# Designing a minibinder against an actinomycete Zn-ribbon-like protein: what each edit teaches

The target is a conserved protein containing a Zn-ribbon-like motif, possibly RNA-binding, from Actinomycetes; the sequence may be one domain of it.

Target sequence: MGEADLAELLAFIPRWLAVVDAETPRQRAAELNELLTMSSSHPRLTDHADGGWHIHYRDDDLGLAGVVRAVVSVGTALHLTGRGMDRLSRCALAECGRAYGDFTRAGRQRYCSHACANRDAVRRFRARRAERSG

Starting binder, 69 residues: MDDEFFREIIEALEELRRRLEEAGDKDNVKDVPAIAVFVKYIVEDFRFDFDFDDEAMREFREGFERLRR

Folding the sequences together gives this model.
């Protein structure tokens, strides 16, 4: 991977995080549409890899950064339209704040991981004890 | 072909994380694993749209676990 690829990925991160941090579904769609325009291509039919005919949303001659941008952008759109526009958020543990996608059946995930959920529960327990002791 | 493509994606994200750590960019470093988690889930859920076979998916998953650390 060359320096140009790295620079493209660095520029992509904050653009994707704008989709994560959008305040309304309408804002999220607007941010994601801009990202799709920059990072994907018109749909095309292909039949390579013995998988039969299927549709691609990217050029076949992209560099590595271009492929990553296309996969993430189109995949985010497919995830949100298939599962819900609210299925992309940041971890509820304040010291974590990692972006995450909610792929659970219920769609009520609040932490990026079980570890963060546990850590927050322990923190709340300790805070209650400190308040009672102090 | 597709197996090499997965390896290249993981290597690119690992290099990106390494460069962000060297620069002390704590805000962007923390979200590289989140991008990788998202890529993993999308690739696993929509793999027929991306022409990935089972072996390529296994290697992708293994590389992805390295990124989550």
């Amino acid at each position: 991977m060359g320096e140009a690829d790295l620079a493209e990925l660095l520029a992509f991160i904050p653009r994707w995080l704008a989709v994560v941090d959008a305040e309304t579904p309408r804002q999220r769609a607007a941010e994601l549409n801009e990202l799709l325009t920059m990072s994907s291509s018109h749909p095309r039919l292909t039949d390579h890899a013995d998988g039969g005919w299927h549709i691609h949303y990217r050029d076949d001659d992209l560099g590595l950064a271009g492929v990553v941008r296309a996969v993430v952008s189109v995949g985010t759109a497919l995830h949100l339209t298939g599962r819900g526009m609210d299925r992309l958020s940041r971890c509820a543990l304040a010291e974590c704040g990692r972006a995450y996608g909610d792929f659970t059946r219920a769609g009520r995930q609040r932490y990026c991981s079980h570890a963060c959920a546990n850590r927050d529960a322990v923190r709340r327990f300790r805070a209650r004890r400190a308040e009672r002791s102090g | 072909m597709d197996d090499e493509f997965f390896r290249e994606i993981i290597e690119a994200l690992e290099e990106l994380r390494r460069r962000l750590e060297e620069a002390g960019d704590k805000d962007n470093v923390k979200d590289v694993p989140a991008i990788a988690v998202f890529v993993k889930y999308i690739v696993e859920d929509f793999r027929f749209d991306f022409d990935f076979d089972d072996e390529a998916m296994r290697e992708f998953r293994e590389g992805f676990e390295r990124l989550r650390r």

Every structure and every outcome below is a prediction model's computed view of the interface, not a lab measurement.

## Helix 1 and the loop after helix 2

Round 1 paired two binder edits: methionine in place of Ile9, on helix 1, and tyrosine in place of Asp51, in the loop after helix 2. The short version for the pair: likely no change in predicted binding. The running best stayed the starting design. The model could not settle on a placement for either version, so there are no trustworthy contacts at 9 or 51 to explain the result.

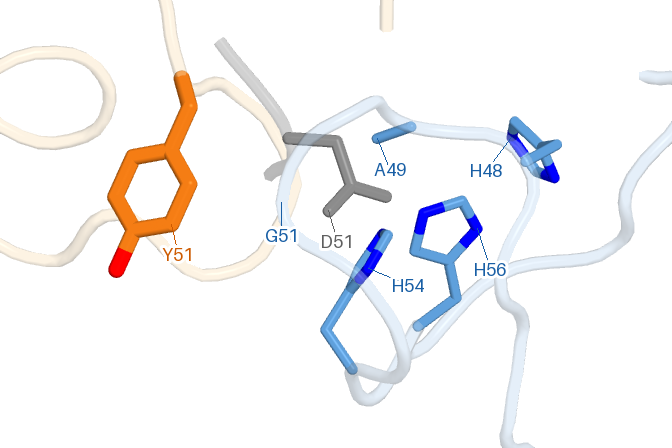
Tyrosine in place of the binder's Asp51 (old side chain gray, new one orange), with target residues His48, Ala49, Gly51, His54 and His56 in blue. Here and below, any dashes link polar atoms that lie close in one sampled model; the description keeps to bonds found in a majority of the models.

## Helix 2, around position 35

Round 2 put tryptophan in place of Ile35, on the binder's helix 2. Compared with the running best, this edit was predicted to produce equivalent binding, and it was not carried forward. Again neither version had a reliable placement, so the contacts can't say whether the larger ring suits this spot.

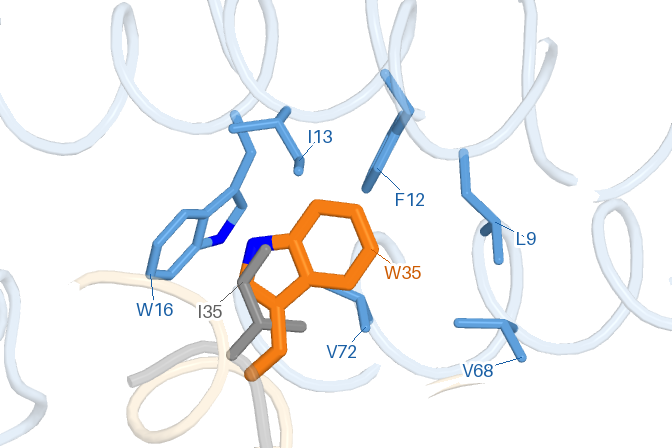
Tryptophan in place of the binder's Ile35, with target residues Leu9, Phe12, Ile13, Trp16, Val68 and Val72.

Round 3 made two helix 2 edits together: serine in place of Asp31 and leucine in place of Ile35. Scored on predicted binding, the verdict was a gain, and the pair became the running best. Contacts could now be read: Leu35 lay against the target's Ile13, Trp16 and Val72, while Ser31 made only light contact with Ile13 and Leu17. Removing a negative charge beside greasy residues may have helped, as may the leucine, but neither edit was tested alone, so the credit is shared.

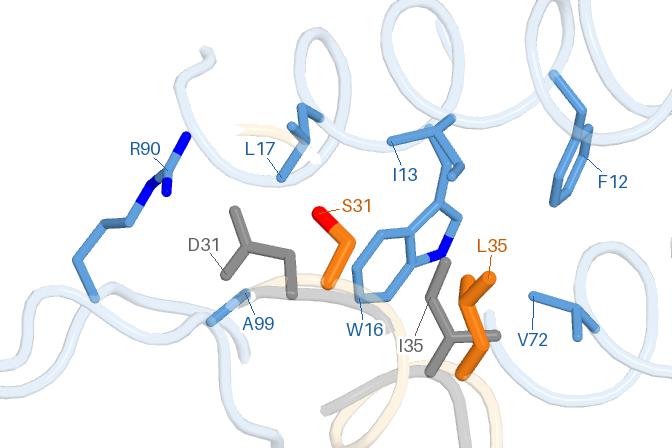
Leucine in place of Ile35 and serine in place of Asp31 in the binder, with target residues Phe12, Ile13, Trp16, Leu17, Val72, Arg90 and Ala99.

## Helix 1 against the target's hydrophobic helices

Round 4 changed two residues on helix 1: glutamine in place of Phe5 and aspartate in place of Glu8. After these edits, the binder was expected to show parity in affinity with the running best, which stayed as it was. Phe5 had rested on the target's Val67; Gln5 touched Val67 and Arg58 only lightly. Position 8 kept its contact with Leu64. Phe5's single contact was perhaps too small a part of the interface for its loss to matter much.

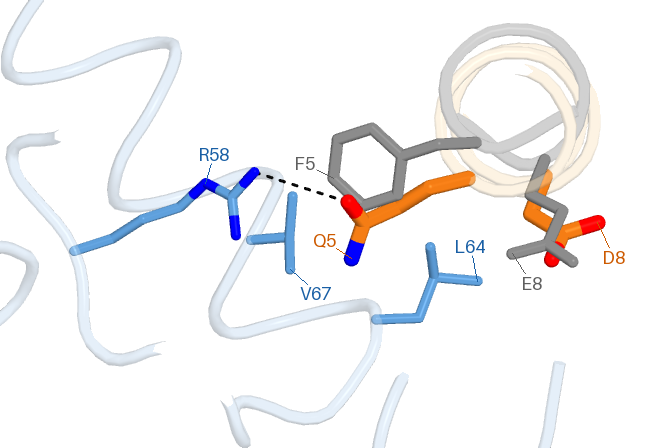
Glutamine in place of Phe5 and aspartate in place of Glu8 in the binder, with target residues Arg58, Leu64 and Val67.

Round 5 tried tryptophan in place of Leu16, further along helix 1. The short version: likely worse binding, by prediction, so the edit was dropped. Leu16 had nestled against the target's Leu9, Leu10 and Ile13. With tryptophan there, the model lost its confident placement. The likeliest reason is size: a side chain that bulky probably doesn't fit where leucine did.

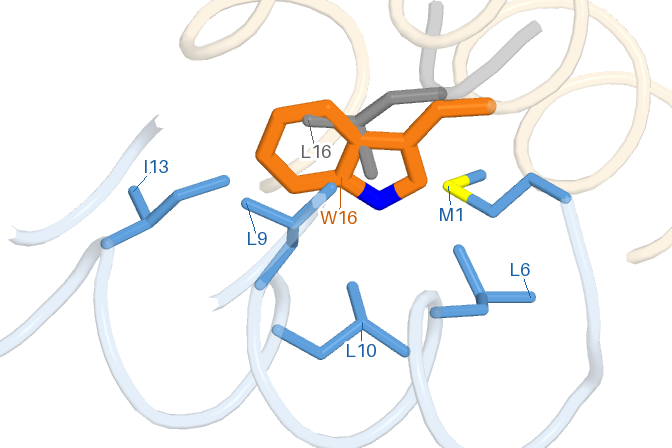
Tryptophan in place of the binder's Leu16, with target residues Met1, Leu6, Leu9, Leu10 and Ile13.

Round 6 combined tyrosine in place of Phe5 with leucine in place of Phe46, the latter on helix 2. Together they were predicted to produce binding equivalent to the running best, which was kept. Tyr5 still met the target's Val67, and Leu46 still met Leu78. Both replacements remain large enough to cover those neighbors, which plausibly explains the tie.

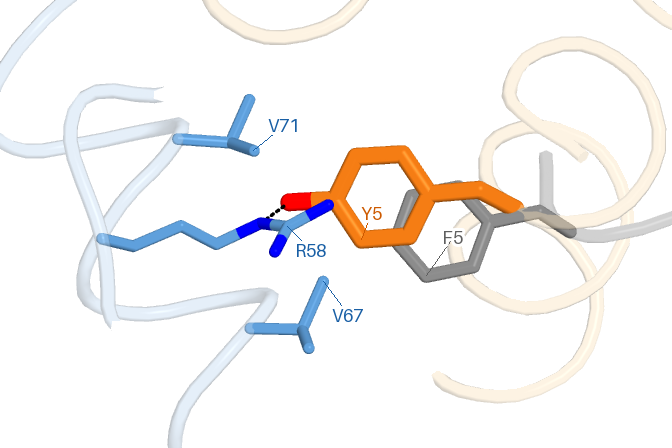
Tyrosine in place of the binder's Phe5, with target residues Arg58, Val67 and Val71.

Round 7 was leucine in place of Ile9. Scored on predicted binding, the verdict was a loss, and isoleucine stayed. On paper the contacts look no poorer: Leu9 kept Val68 on the target and added Leu64, and Asp45 gained a salt bridge with Arg83. Elsewhere, Ala12 lost Leu64, Asn28 lost Ile13 and Val37 lost Phe103. That mix of gains and losses doesn't clearly account for the drop.

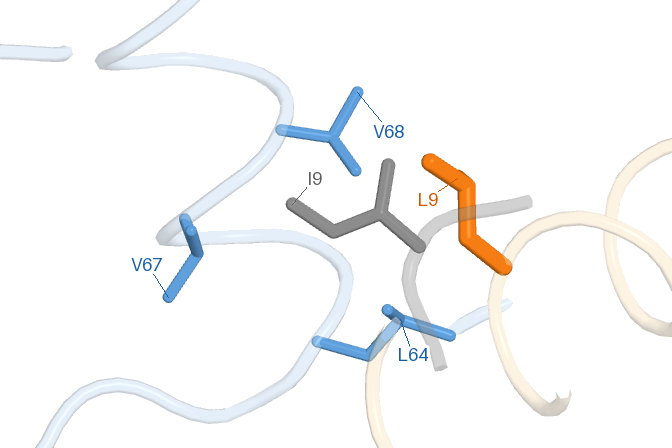
Leucine in place of the binder's Ile9, with target residues Leu64, Val67 and Val68.

## Along helix 2

Round 8 put glutamine in place of Asn28, near the start of helix 2. After this edit, the binder was predicted to show parity in affinity with the running best, so nothing was carried forward. Both side chains touched the target's Ile13. They share the same polar amide group and differ only modestly in length, which fits the lack of change.

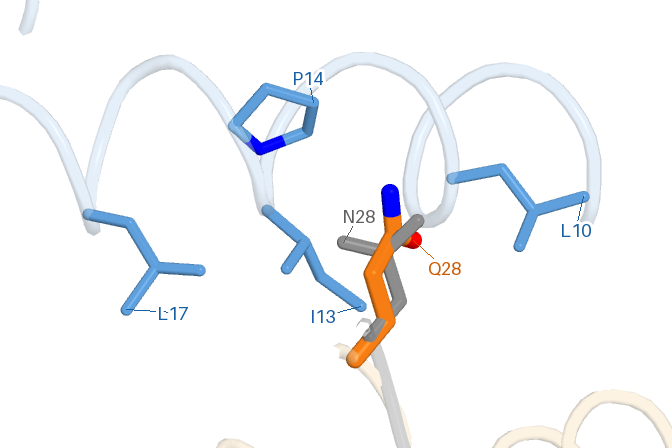
Glutamine in place of the binder's Asn28, with target residues Leu10, Ile13, Pro14 and Leu17.

Round 9 was tyrosine in place of Val39. The short version: likely worse binding, as modelled, and valine stayed. Val39 had sat against the target's Val71; with tyrosine, no reliable placement remained. Tyrosine is much larger than valine, so crowding is a reasonable inference.

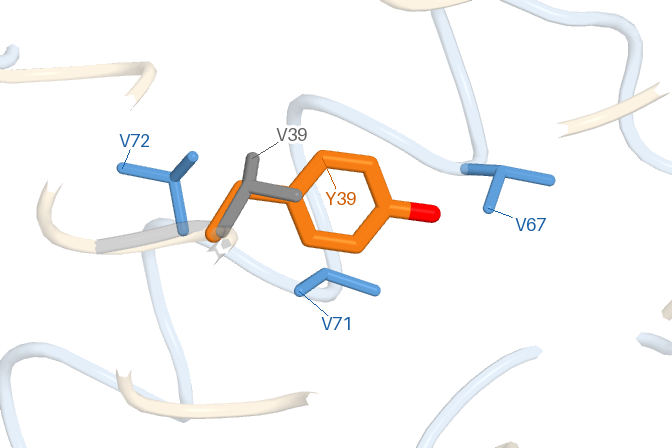
Tyrosine in place of the binder's Val39, with target residues Val67, Val71 and Val72.

Round 10 put threonine in place of Phe38. Compared with the running best, this was predicted to produce looser binding, and the edit was rejected. Phe38 had been one of the busiest residues on the binder, touching the target's Trp16, Gly75, Thr76, His79, Leu88, Gly101 and Phe103. Threonine is too small to fill that space, and the confident placement disappeared with the ring.

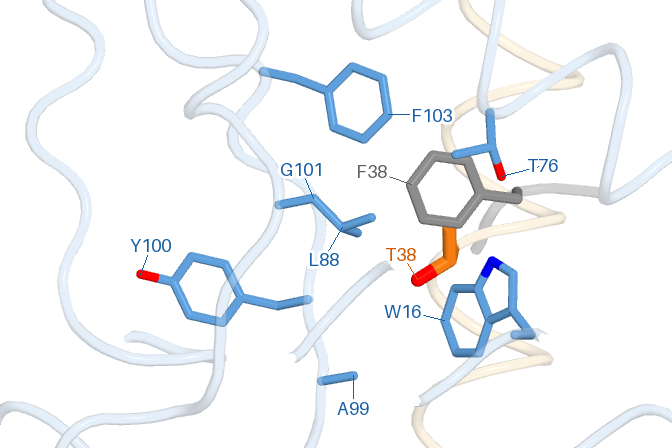
Threonine in place of the binder's Phe38, with target residues Trp16, Thr76, Leu88, Ala99, Tyr100, Gly101 and Phe103.

Round 11 was glutamine in place of Pro33. Scored on predicted binding, the verdict was a large gain, and Gln33 joined the running best. Direct contact doesn't explain it: both residues only grazed the target's Arg98. The whole placement shifted, though, with Asn28 moving from Ile13 to Leu10, Ala34 reaching Arg98 and Ile42 reaching Phe103. Proline generally fits poorly inside a helix, so replacing it may have let helix 2 settle better.

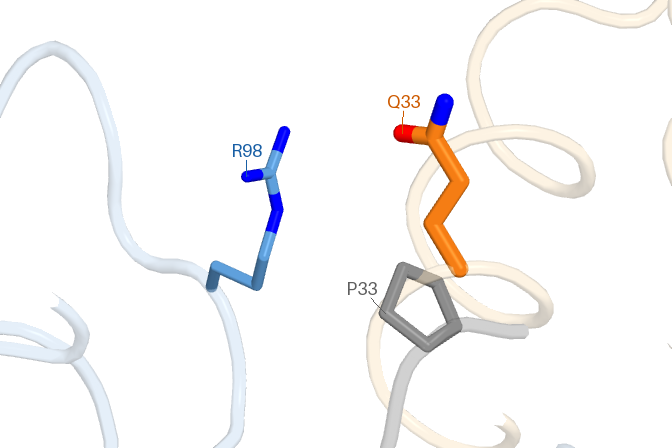
Glutamine in place of the binder's Pro33, with target residue Arg98.

## Position 34, with a helix 3 partner

Round 12 paired valine in place of Ala34 with tryptophan in place of Leu67, on helix 3. After these edits, the binder was predicted to show a loss in affinity relative to the running best, and neither was kept. Val34 added the target's Trp16 to its contacts with Arg98 and Ala99, and Trp67 added Gly2 to Leu6 and Leu64. Meanwhile, the salt bridge between the binder's Arg66 and the target's Asp5 vanished. Losing that charge pair may have contributed, but the round can't say which edit did the harm.

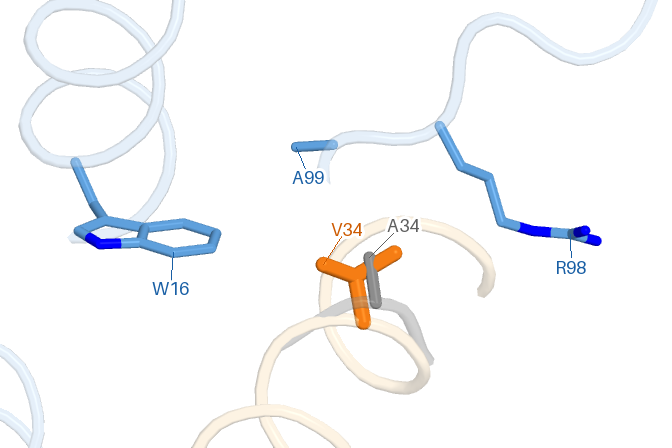
Valine in place of the binder's Ala34, with target residues Trp16, Arg98 and Ala99.

## Helix 2, from its aromatic residues to its end

Round 13 put phenylalanine in place of Tyr41. The short version: likely no change in predicted binding, so tyrosine stayed. Both rings rested on the target's Phe103, which suggests the hydroxyl adds little here.

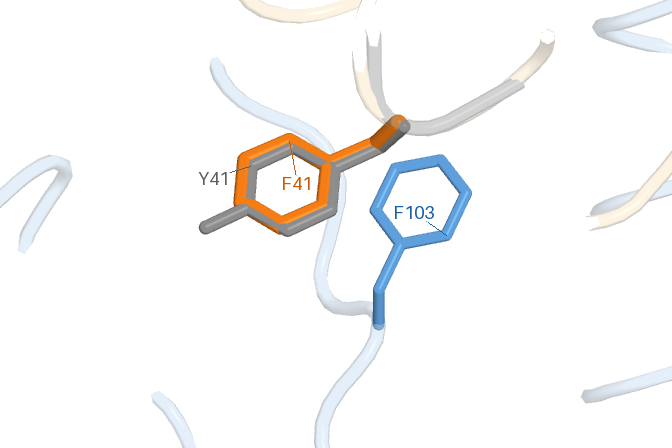
Phenylalanine in place of the binder's Tyr41, with target residue Phe103.

Round 14 put glycine in place of both Leu35 and Phe38. The double edit was predicted to produce much looser binding than the running best, and it was discarded. Gly35 kept only faint contact with the target's Ile13, Trp16 and Leu17. Gly38 lost the ring's contacts with Trp16, Thr76, Leu88, Gly101 and Phe103, leaving a backbone-to-backbone hydrogen bond with Ala99. Glycine has no side chain to fill these spaces, the probable cause, though the two positions can't be separated here.

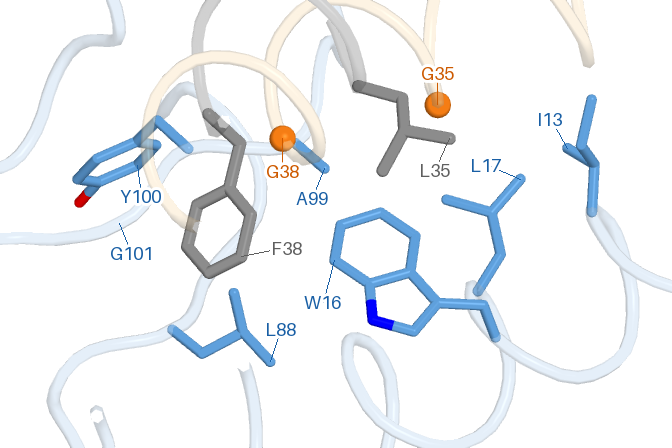
Glycine in place of Phe38 and Leu35 in the binder, with target residues Ile13, Trp16, Leu17, Leu88, Ala99, Tyr100 and Gly101.

Round 15 was serine in place of Gln33. Scored on predicted binding, the verdict was neutral, and glutamine stayed. Gln33's light touch on the target's Arg98 was lost at no predicted cost. That fits the idea that being rid of proline matters more at 33 than reaching the target.

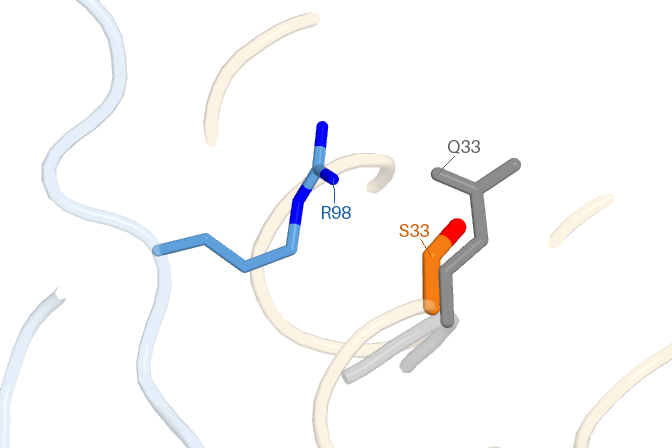
Serine in place of the binder's Gln33, with target residue Arg98.

Round 16 tested tryptophan in place of Ala34, this time alone. After this edit, the binder was predicted to show a large loss in affinity relative to the running best, so alanine stayed. Ala34 had sat against the target's Arg98 and Ala99; with tryptophan, the model found no reliable placement. There is probably no room for so large a side chain.

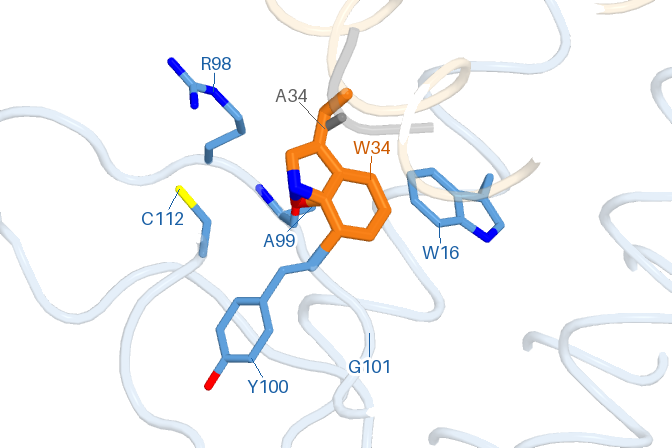
Tryptophan in place of the binder's Ala34, with target residues Trp16, Arg98, Ala99, Tyr100, Gly101 and Cys112.

Round 17 was phenylalanine in place of Asp49, near the end of helix 2. The short version: likely no change in predicted binding, and aspartate stayed. Asp49 had touched only the target's Leu78, whereas Phe49 also reached Ile55, Tyr57 and Val74. Those extra contacts would suggest a gain, and nothing in the interface shows why none was predicted.

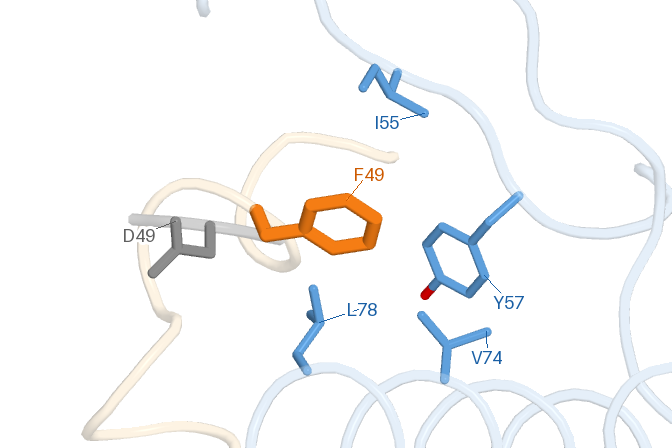
Phenylalanine in place of the binder's Asp49, with target residues Ile55, Tyr57, Val74 and Leu78.

Round 18 put methionine in place of Tyr41. It was predicted to produce binding equivalent to the running best, which was left alone. Met41 still covered the target's Phe103. Together with the phenylalanine result, this suggests that a sizeable side chain is enough here, aromatic or not.

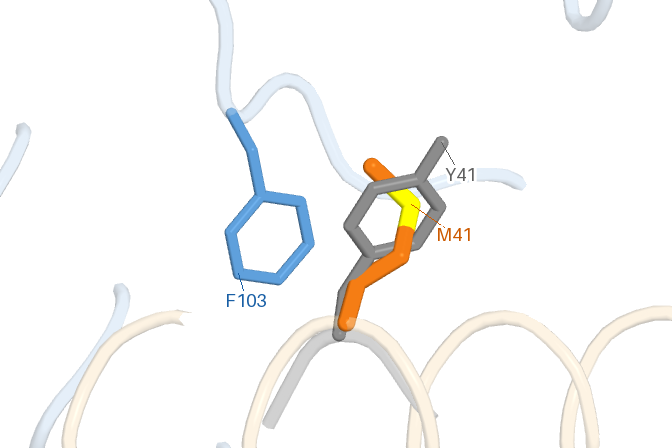
Methionine in place of the binder's Tyr41, with target residue Phe103.

Round 19 was tyrosine in place of Phe38. Scored on predicted binding, the verdict was a gain, and Tyr38 was carried forward. The ring kept its contacts with the target's Trp16, Thr76, Leu88, Gly101 and Phe103, and gained both contact and a hydrogen bond with His79. Arg66 lost its contact with Met1. The likely benefit is the hydroxyl, which adds a polar interaction without giving up the ring.

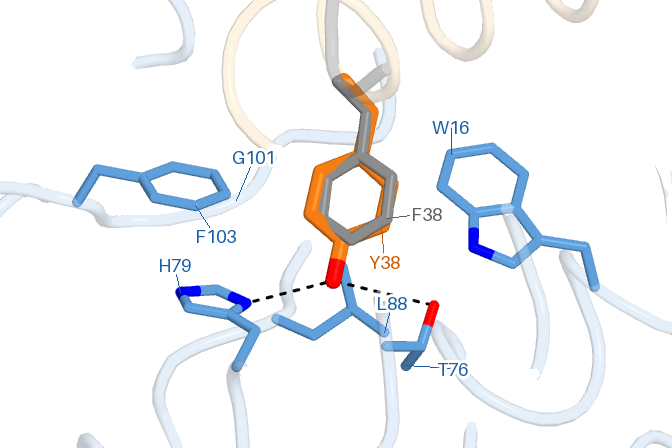
Tyrosine in place of the binder's Phe38, with target residues Trp16, Thr76, His79, Leu88, Gly101 and Phe103.

That last version is the overall best, predicted to bind far better than the start. It carries Ser31, Gln33, Leu35 and Tyr38, and its modelled interface is now confident.

Final binder: MDDEFFREIIEALEELRRRLEEAGDKDNVKSVQALAVYVKYIVEDFRFDFDFDDEAMREFREGFERLRR

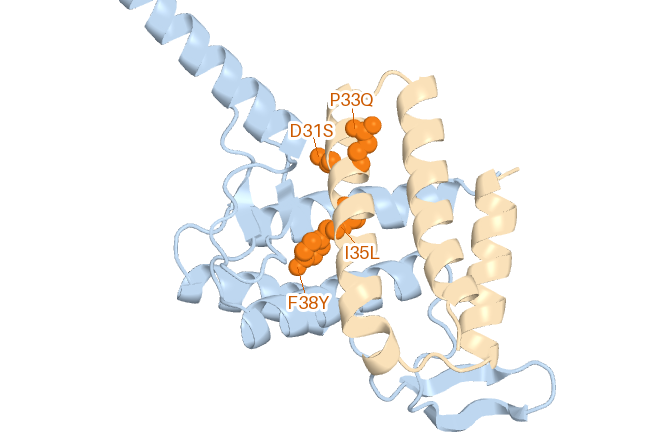
The whole final complex, target pale blue and binder pale orange, with the side chains that differ from the start shown as orange spheres.

## What this target wants from a binder

The predictions favor a helix 2 that presents a large aromatic at 38, ideally tyrosine, to the target's Trp16, His79, Leu88 and Phe103. Threonine was too little there. Leucine at 35 suits Trp16 and Val72, though its edits always came with others once contacts could be read. Keep 34 small: tryptophan was predicted to be very damaging, and valine lost ground alongside a second edit. Keep proline out of 33, where glutamine and serine did equally well. Valine is favored over tyrosine at 39, while 41 accepts tyrosine, phenylalanine or methionine against Phe103.

On helix 1, the predictions favor leucine over tryptophan at 16, facing Leu6, Leu9 and Leu10, and isoleucine over leucine at 9. Position 5 looks forgiving, though its edits were always paired.

The final model also places Asp45 by Arg83, Asp53 and Glu55 by Arg58, and Arg66 by Asp5, all as salt bridges. No edit tested these directly, but matching opposite charges is sensible. Glu59 sits near the target's Asp61, a like-charge pairing best avoided in principle. Above all, avoid bulk in tight spots and small side chains where the target offers a wide greasy surface.